The binder covered a face of the β-sheet of small ribosomal subunit protein bS6 from Corynebacterium aurimucosum, together with neighbouring loops. This surface mixed acidic, basic and nonpolar side chains.

Target sequence: MRHYEVMIILDPNQDERTVTPSLDKFLEAIRKDGGKVEKVDVWGKRRLAYPINKKEEGIYAVVELECESHSVLELDRRLNLNDSILRTKVLRTDSK

Starting binder, a nanobody: EVQLVESGGGLVQAGGFLRLSCELRGSTIDDLDLAWFRQAPGKEREFVAGMSDDIKYGEFVKGRFTISRDNAKSTVYLQMSSLKPEDTAIYFCARLLSFTLFEKPEGYDYWGRGTQVTVSS

Predicted structure:
């Protein structure tokens, strides 16, 4: 088990209330693999440092995980297939 | 073997300008999520500016510094203007480890050796 943070930037043209439910579907796979979802933190709409798909804003969410590396990689893959997601980044936070 | 190499420091008069550079070398991750911290003698490291998909500045910056990035050169810059004697410090470049600790030294896992900035009155 390793500790990860996943930054998820979503299309700004949606309701913030829909962000957590839409992520729960993906995060349940982490739990079924024996991992833990330690925190889901929706930071809200923010300006992007550079445009993504002509969007200048995005809804930021950060998910803290304890899971196997293959589980977070599969999560990342599935998130990137979703049209509502502009960008994801994965950091392994226990690499120090 | 990640290596961060800072350059551009030096002695400058108050009100002056400097541009610091941080080049990322030898990385298994092609990620330029880097930040600048500074440390004056006897003080803790202080967040100056950081750049990821979001840009943040330390409150003391007050629009005087600009962080930017050149992906082709694997380099992040800190353009410093209106420099004050209290800006005198060693400036460090660091690579992001944690999004939730973006403004804290604990959120970073690789550090450069630093470059000295000295601002004379």
């Amino acid at each position: 088990m390793r500790h990860y943070e996943v930054m998820i930037i979503l299309d700004p043209n949606q309701d913030e209330r829909t962000v957590t439910p839409s992520l729960d579907k993906f995060l349940e796979a982490i739990r079924k693999d024996g991992g833990k979802v330690e925190k889901v933190d929706v930071w809200g709409k923010r300006r992007l440092a550079y445009p993504i798909n002509k969007k200048e804003e995005g809804i930021y969410a950060v998910v803290e995980l304890e899971c196997e590396s293959h589980s977070v990689l599969e999560l990342d893959r599935r998130l990137n297939l979703n049209d509502s997601i502009l960008r994801t980044k994965v950091l392994r936070t226990d690499s120090k | 073997e990640v290596q961060l190499v800072e350059s551009g420091g030096g002695l400058v008069q108050a009100g002056g300008f400097l541009r610091l550079s941080c080049e990322l070398r030898g990385s298994t991750i092609d990620d330029l999520d880097l930040a600048w911290f500074r440390q004056a003698p006897g003080k803790e490291r202080e967040f100056v500016a950081g750049m990821s998909d979001d840009i943040k500045y330390g409150e003391f910056v007050k629009g005087r510094f600009t962080i930017s990035r050149d992906n082709a050169k694997s380099t992040v810059y800190l353009q410093m203007s209106s420099l004050k004697p209290e800006d005198t410090a060693i400036y460090f470049c660091a690579r992001l480890l944690s999004f939730t600790l973006f403004e804290k030294p604990e959120g970073y896992d690789y550090w450069g050796r630093g470059t000295q900035v000295t601002v004379s009155s």

Residues are numbered sequentially along each chain, without an antibody numbering scheme. All structures and binding outcomes were computational predictions, and none was measured.

At the start, the binder's Asp33 in CDR1 formed a salt bridge with the target's Lys89, and Asp53 in CDR2 paired with Arg87 and Lys89. In CDR3, Phe99 lay against the target's Glu5, Met7, Lys89 and Leu91. Each design was compared with the baseline, the best sequence up to that point. Substitutions always refer to the binder.

T100R, in CDR3, ranked worse than the starting sequence. Thr100 had hydrogen-bonded to the target's Glu5 through both backbone and side chain. Arginine kept the backbone bond and reached the target's Asp41 and Glu64 to form salt bridges, but gave up the side-chain bond and came near the positive Lys39. The new charge pairs apparently did not cover those costs.

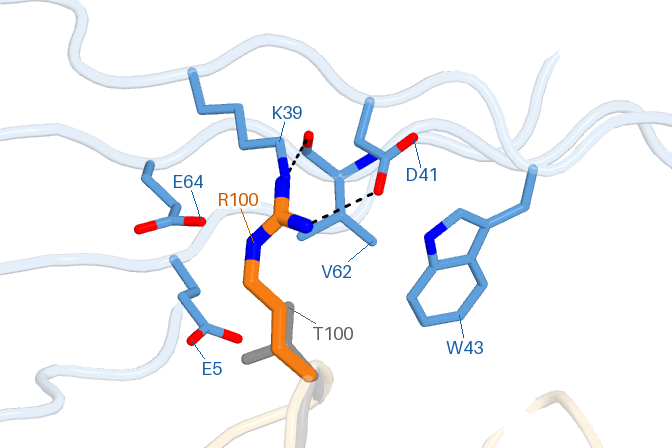
T100R near the target's Glu5, Lys39, Asp41 and Glu64, with the old side chain gray, the new one orange and target residues blue. These views use one predicted model apiece and draw its polar contacts as dashes; the discussion ignores those that don't recur across predictions.

With T100G/Y108Q, both in CDR3, predicted binding was greatly reduced. No reliable complex emerged, so new contacts could not be read. Glycine removed the hydroxyl that had bonded to the target's Glu5, whereas Tyr108 had made no consistent contact, but their effects were not separated.

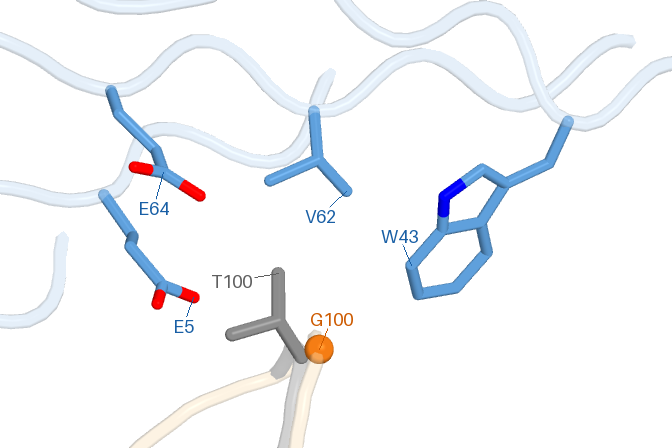
T100G beside the target's Glu5, Trp43, Val62 and Glu64.

T100S also ranked far worse, and its placement on the target was uncertain. Serine retains a hydroxyl, so that group alone was evidently insufficient. Threonine's methyl-bearing branch may have helped orient the bond or shape the loop.

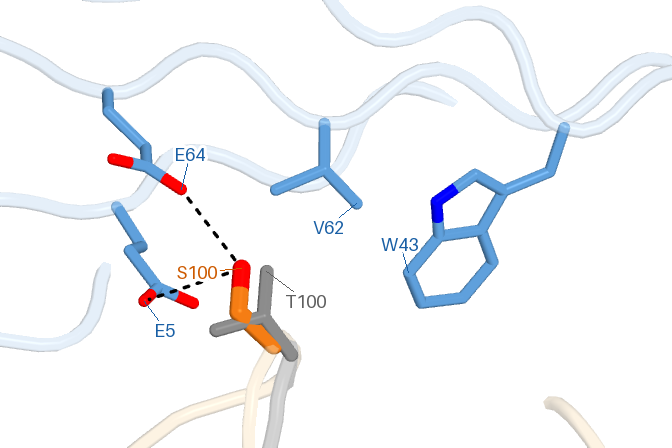
T100S with the target's Glu5, Trp43, Val62 and Glu64.

T100K was predicted to bind far worse, again without a trustworthy pose. Lysine might seem suited to the target's nearby glutamates, but a long, flexible cation did not replace threonine's short hydrogen-bonding group. The starting sequence remained the baseline.

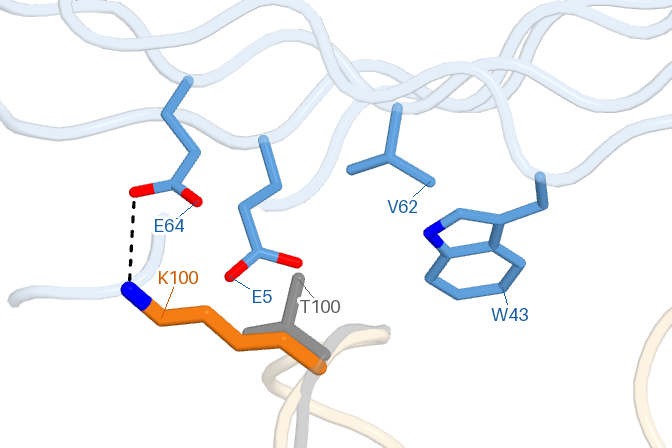
T100K and the target's Glu5, Trp43, Val62 and Glu64.

D54W, in CDR2, ranked far better and became the baseline. Asp54 had formed a salt bridge with the target's Arg46, while tryptophan packed against Met7, Trp43 and Tyr60. The binder's Ser52 also gained a hydrogen bond to the target's Lys89, and its Lys56 no longer sat near the like-charged Arg46. Covering a nonpolar patch with a broad ring probably offered more than the charge pair had, since salt bridges must compete with water.

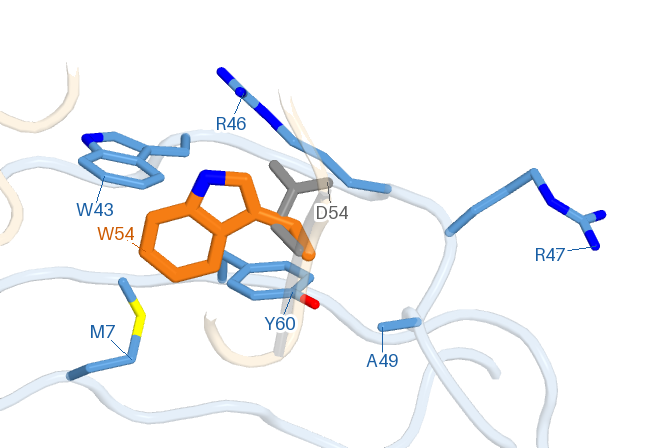
D54W among the target's Met7, Trp43, Arg46 and Tyr60.

On this baseline, the CDR3 pair T100R/E106S left predicted binding essentially unchanged and was not kept. Arginine now formed salt bridges with the target's Glu5 and Glu64 in place of threonine's side-chain hydrogen bond. Position 106 stayed clear of the target. Both the background and the companion substitution differed from the earlier T100R design, so the milder outcome could not be assigned to either.

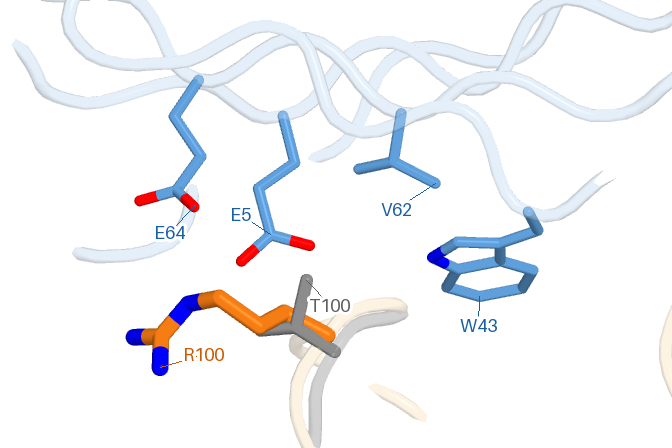
T100R facing the target's Glu5 and Glu64.

L96P, in CDR3, ranked worse. Leu96 had rested against the target's Leu91, which proline only grazed. The shorter side chain probably left that nonpolar surface less covered, and its ring may have constrained the loop.

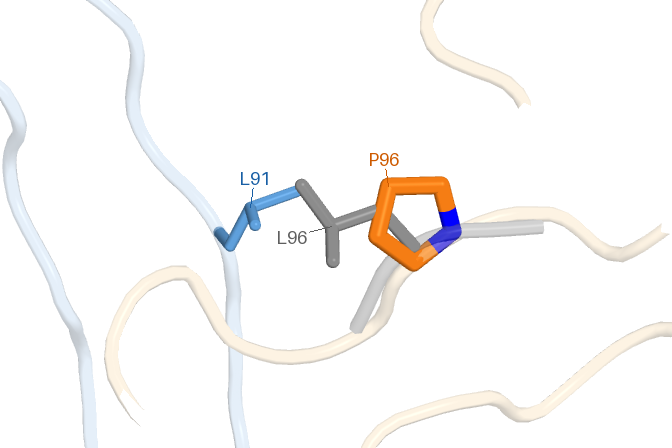
L96P next to the target's Leu91.

Predicted binding fell sharply with S52Y/W54K in CDR2, and no dependable pose was obtained. The pair removed both the tryptophan that covered the target's Met7, Trp43 and Tyr60 and the serine that bonded to Lys89. Lost packing or crowding by tyrosine could each have contributed.

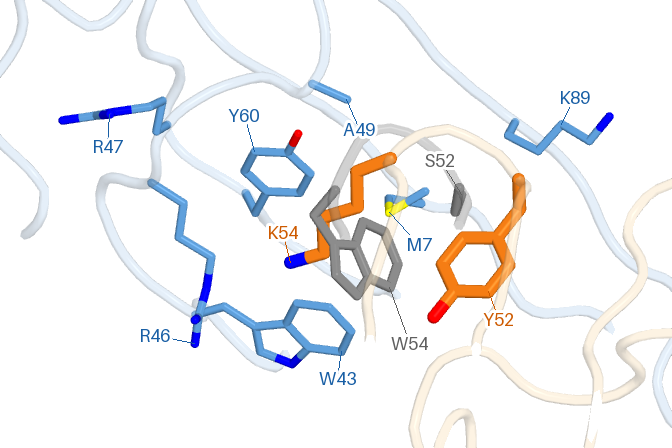
S52Y/W54K with the target's Met7, Trp43, Arg46, Tyr60 and Lys89.

W54E/L101R, spanning CDR2 and CDR3, was predicted to bind worse. Glutamate restored the salt bridge to the target's Arg46 but abandoned tryptophan's packing. The binder's Lys56 again approached Arg46, and Ser52 lost its bond to Lys89. Position 101 made no steady contact before or after. Although L101R could have contributed, the outcome fitted a preference for an aromatic ring at 54.

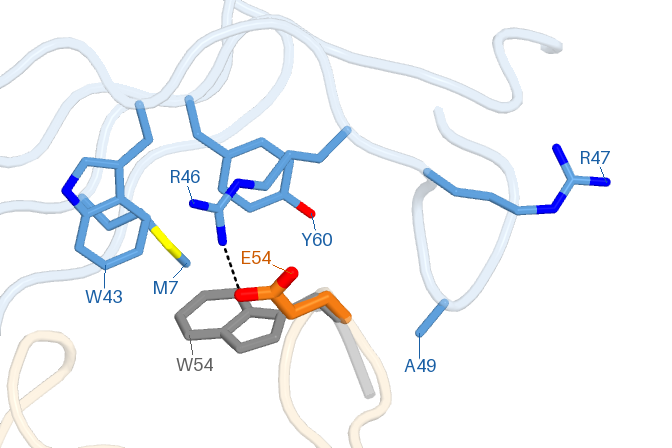
W54E near the target's Met7, Trp43, Arg46 and Tyr60.

Y110D, in CDR3, ranked about the same and was not adopted. Neither side chain engaged the target consistently, so the added negative charge had no steady partner there.

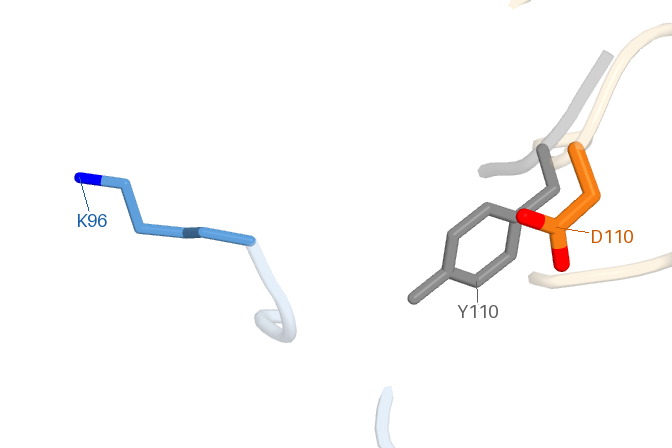
Y110D and the target's Lys96.

D31Y, in CDR1, improved predicted binding and joined D54W in the baseline. In the preceding baseline, Asp31 had paired with the target's Arg87. Tyrosine instead lay against Lys89 and Leu91 and hydrogen-bonded to the backbone of Val90. Lysine's hydrocarbon stem can support a ring, and tyrosine's combination of nonpolar surface and a polar tip seemed well matched to this strand.

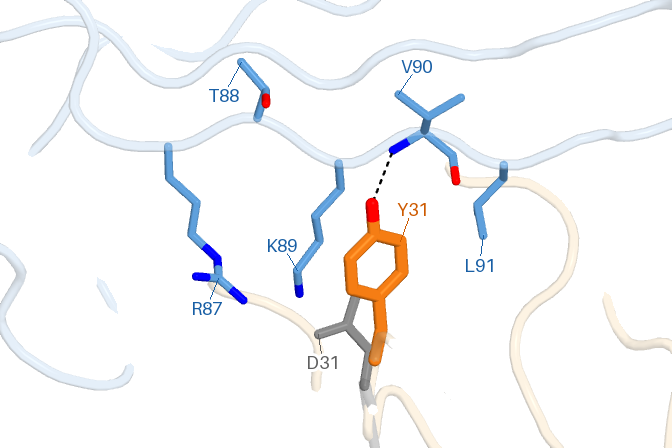
D31Y along the target's Arg87, Lys89, Val90 and Leu91.

D53Y, in CDR2, ranked worse. Tyrosine preserved the backbone hydrogen bonds with the target's Ala49 and Tyr60 and packed against Ile9, Tyr50, Arg87 and Lys89, but lost aspartate's salt bridges to Arg87 and Lys89. Hydrogen bonds from the binder's Tyr31, Ser52 and framework Arg69 disappeared too. Here a compact acid appeared to suit the basic pair while leaving room for neighbouring contacts.

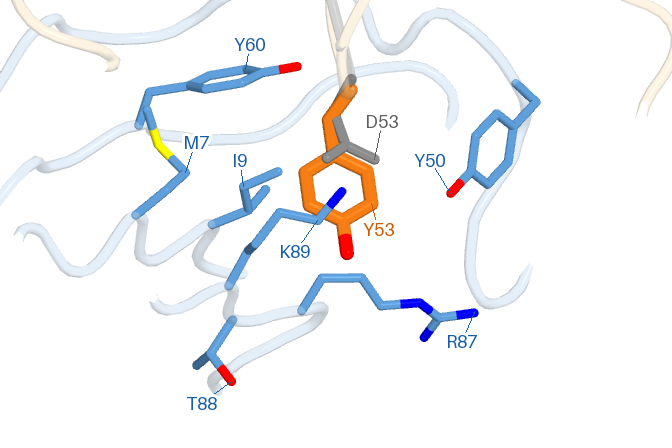
D53Y among the target's Ile9, Tyr50, Tyr60, Arg87 and Lys89.

Y110S made no appreciable difference to predicted binding, and the baseline stood. Tyr110 had only brushed the target's Lys96, so serine's lack of contact probably cost little.

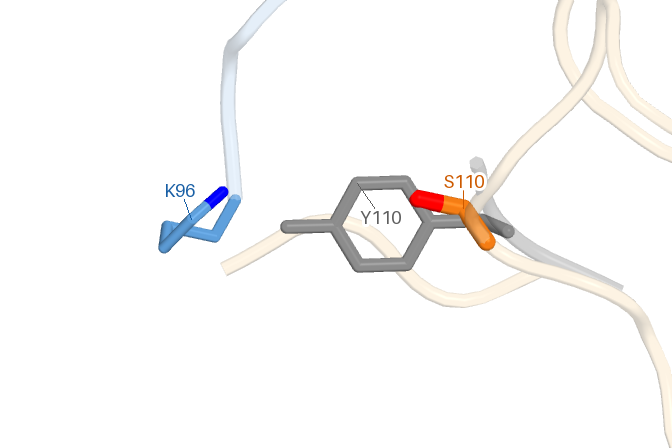
Y110S beside the target's Lys96.

I29S/I55V, in CDR1 and CDR2, ranked better and was carried forward. Position 29 had no consistent target contact with either residue. Val55 made less contact with the target's Ala49 than isoleucine had, and the binder's Ser52 lost its bond to Lys89. These contacts did not explain the gain, and neither substitution was tested alone.

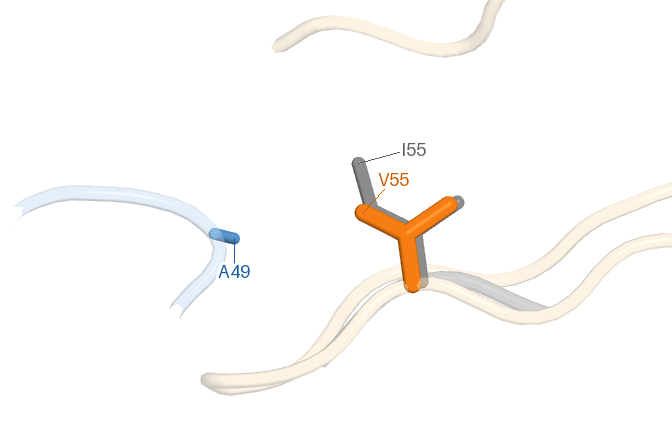
I55V next to the target's Ala49.

Y31S reduced predicted binding. Serine only skimmed the target's Lys89, losing the packing on Leu91 and the bond to Val90. The binder's Ser52 regained its bond to Lys89, but this did not compensate. A hydroxyl without the ring's reach and surface seemed inadequate.

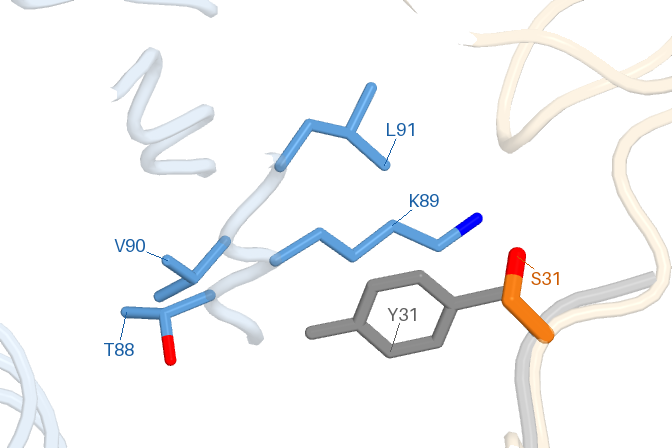
Y31S by the target's Lys89, Val90 and Leu91.

Y31D/S98P, in CDR1 and CDR3, ranked far worse and yielded no credible arrangement of the complex. Besides removing the ring at 31, it replaced Ser98, which had hydrogen-bonded to the target's Glu5. Proline cannot donate that bond and restricts the backbone.

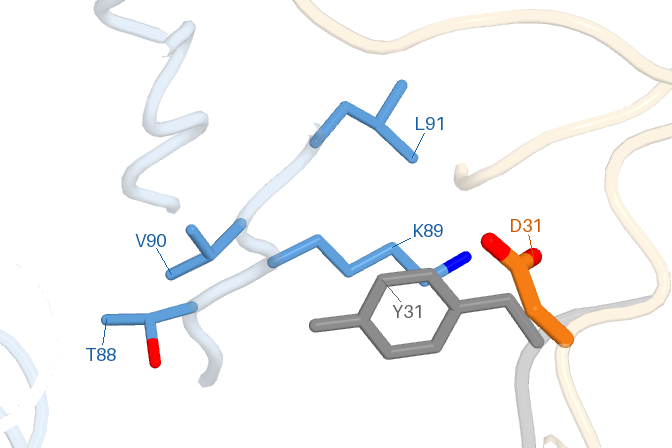
Y31D, laid onto the baseline's pose, with the target's Lys89, Val90 and Leu91.

Y31D alone was predicted to bind worse. Aspartate touched the target's Lys89 but made neither tyrosine's contacts with Leu91 and Val90 nor the earlier salt bridge to Arg87. Elsewhere in the binder, Ser52 regained its bond to Lys89 and Thr100 lost its packing on Glu5. The decline was smaller than with Y31D/S98P, suggesting that proline had added damage of its own.

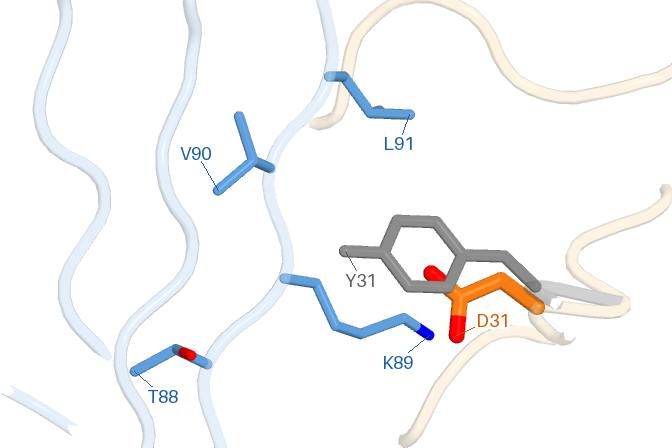
Y31D alongside the target's Lys89, Val90 and Leu91.

The best design overall carried I29S/D31Y/D54W/I55V. It ranked far better than the start, and its interface was predicted with confidence.

Final sequence: EVQLVESGGGLVQAGGFLRLSCELRGSTSDYLDLAWFRQAPGKEREFVAGMSDWVKYGEFVKGRFTISRDNAKSTVYLQMSSLKPEDTAIYFCARLLSFTLFEKPEGYDYWGRGTQVTVSS

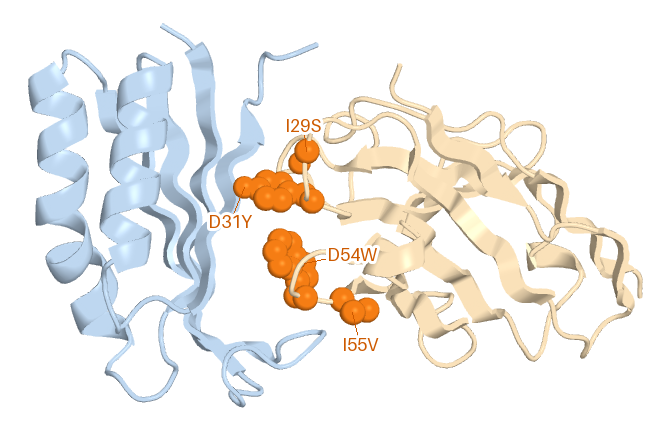
The final complex, with the target pale blue, the binder pale orange and side chains that differ from the start as orange spheres.

For this target, the predictions favored aromatic side chains at two binder positions: tryptophan at 54 over the target's Met7, Trp43 and Tyr60, and tyrosine at 31 against Lys89 and Leu91, bonding to the Val90 backbone. They favored aspartate at 53 for the target's Arg87 and Lys89, leucine at 96 for Leu91, and threonine at 100, alongside Ser98, for Glu5. The binder's Asp33 and Phe99 also supported the modelled interface, though neither was varied. Position 110 tolerated change, and Ser29 with Val55 was favored as a pair for unclear reasons.

The predictions argued against trading the rings at 31 and 54 for small or charged residues, placing a bulky ring at 53, or putting proline at 96 and probably 98. At 100, serine and lysine fared badly, as did the design containing glycine, and arginine brought no gain despite its salt bridges.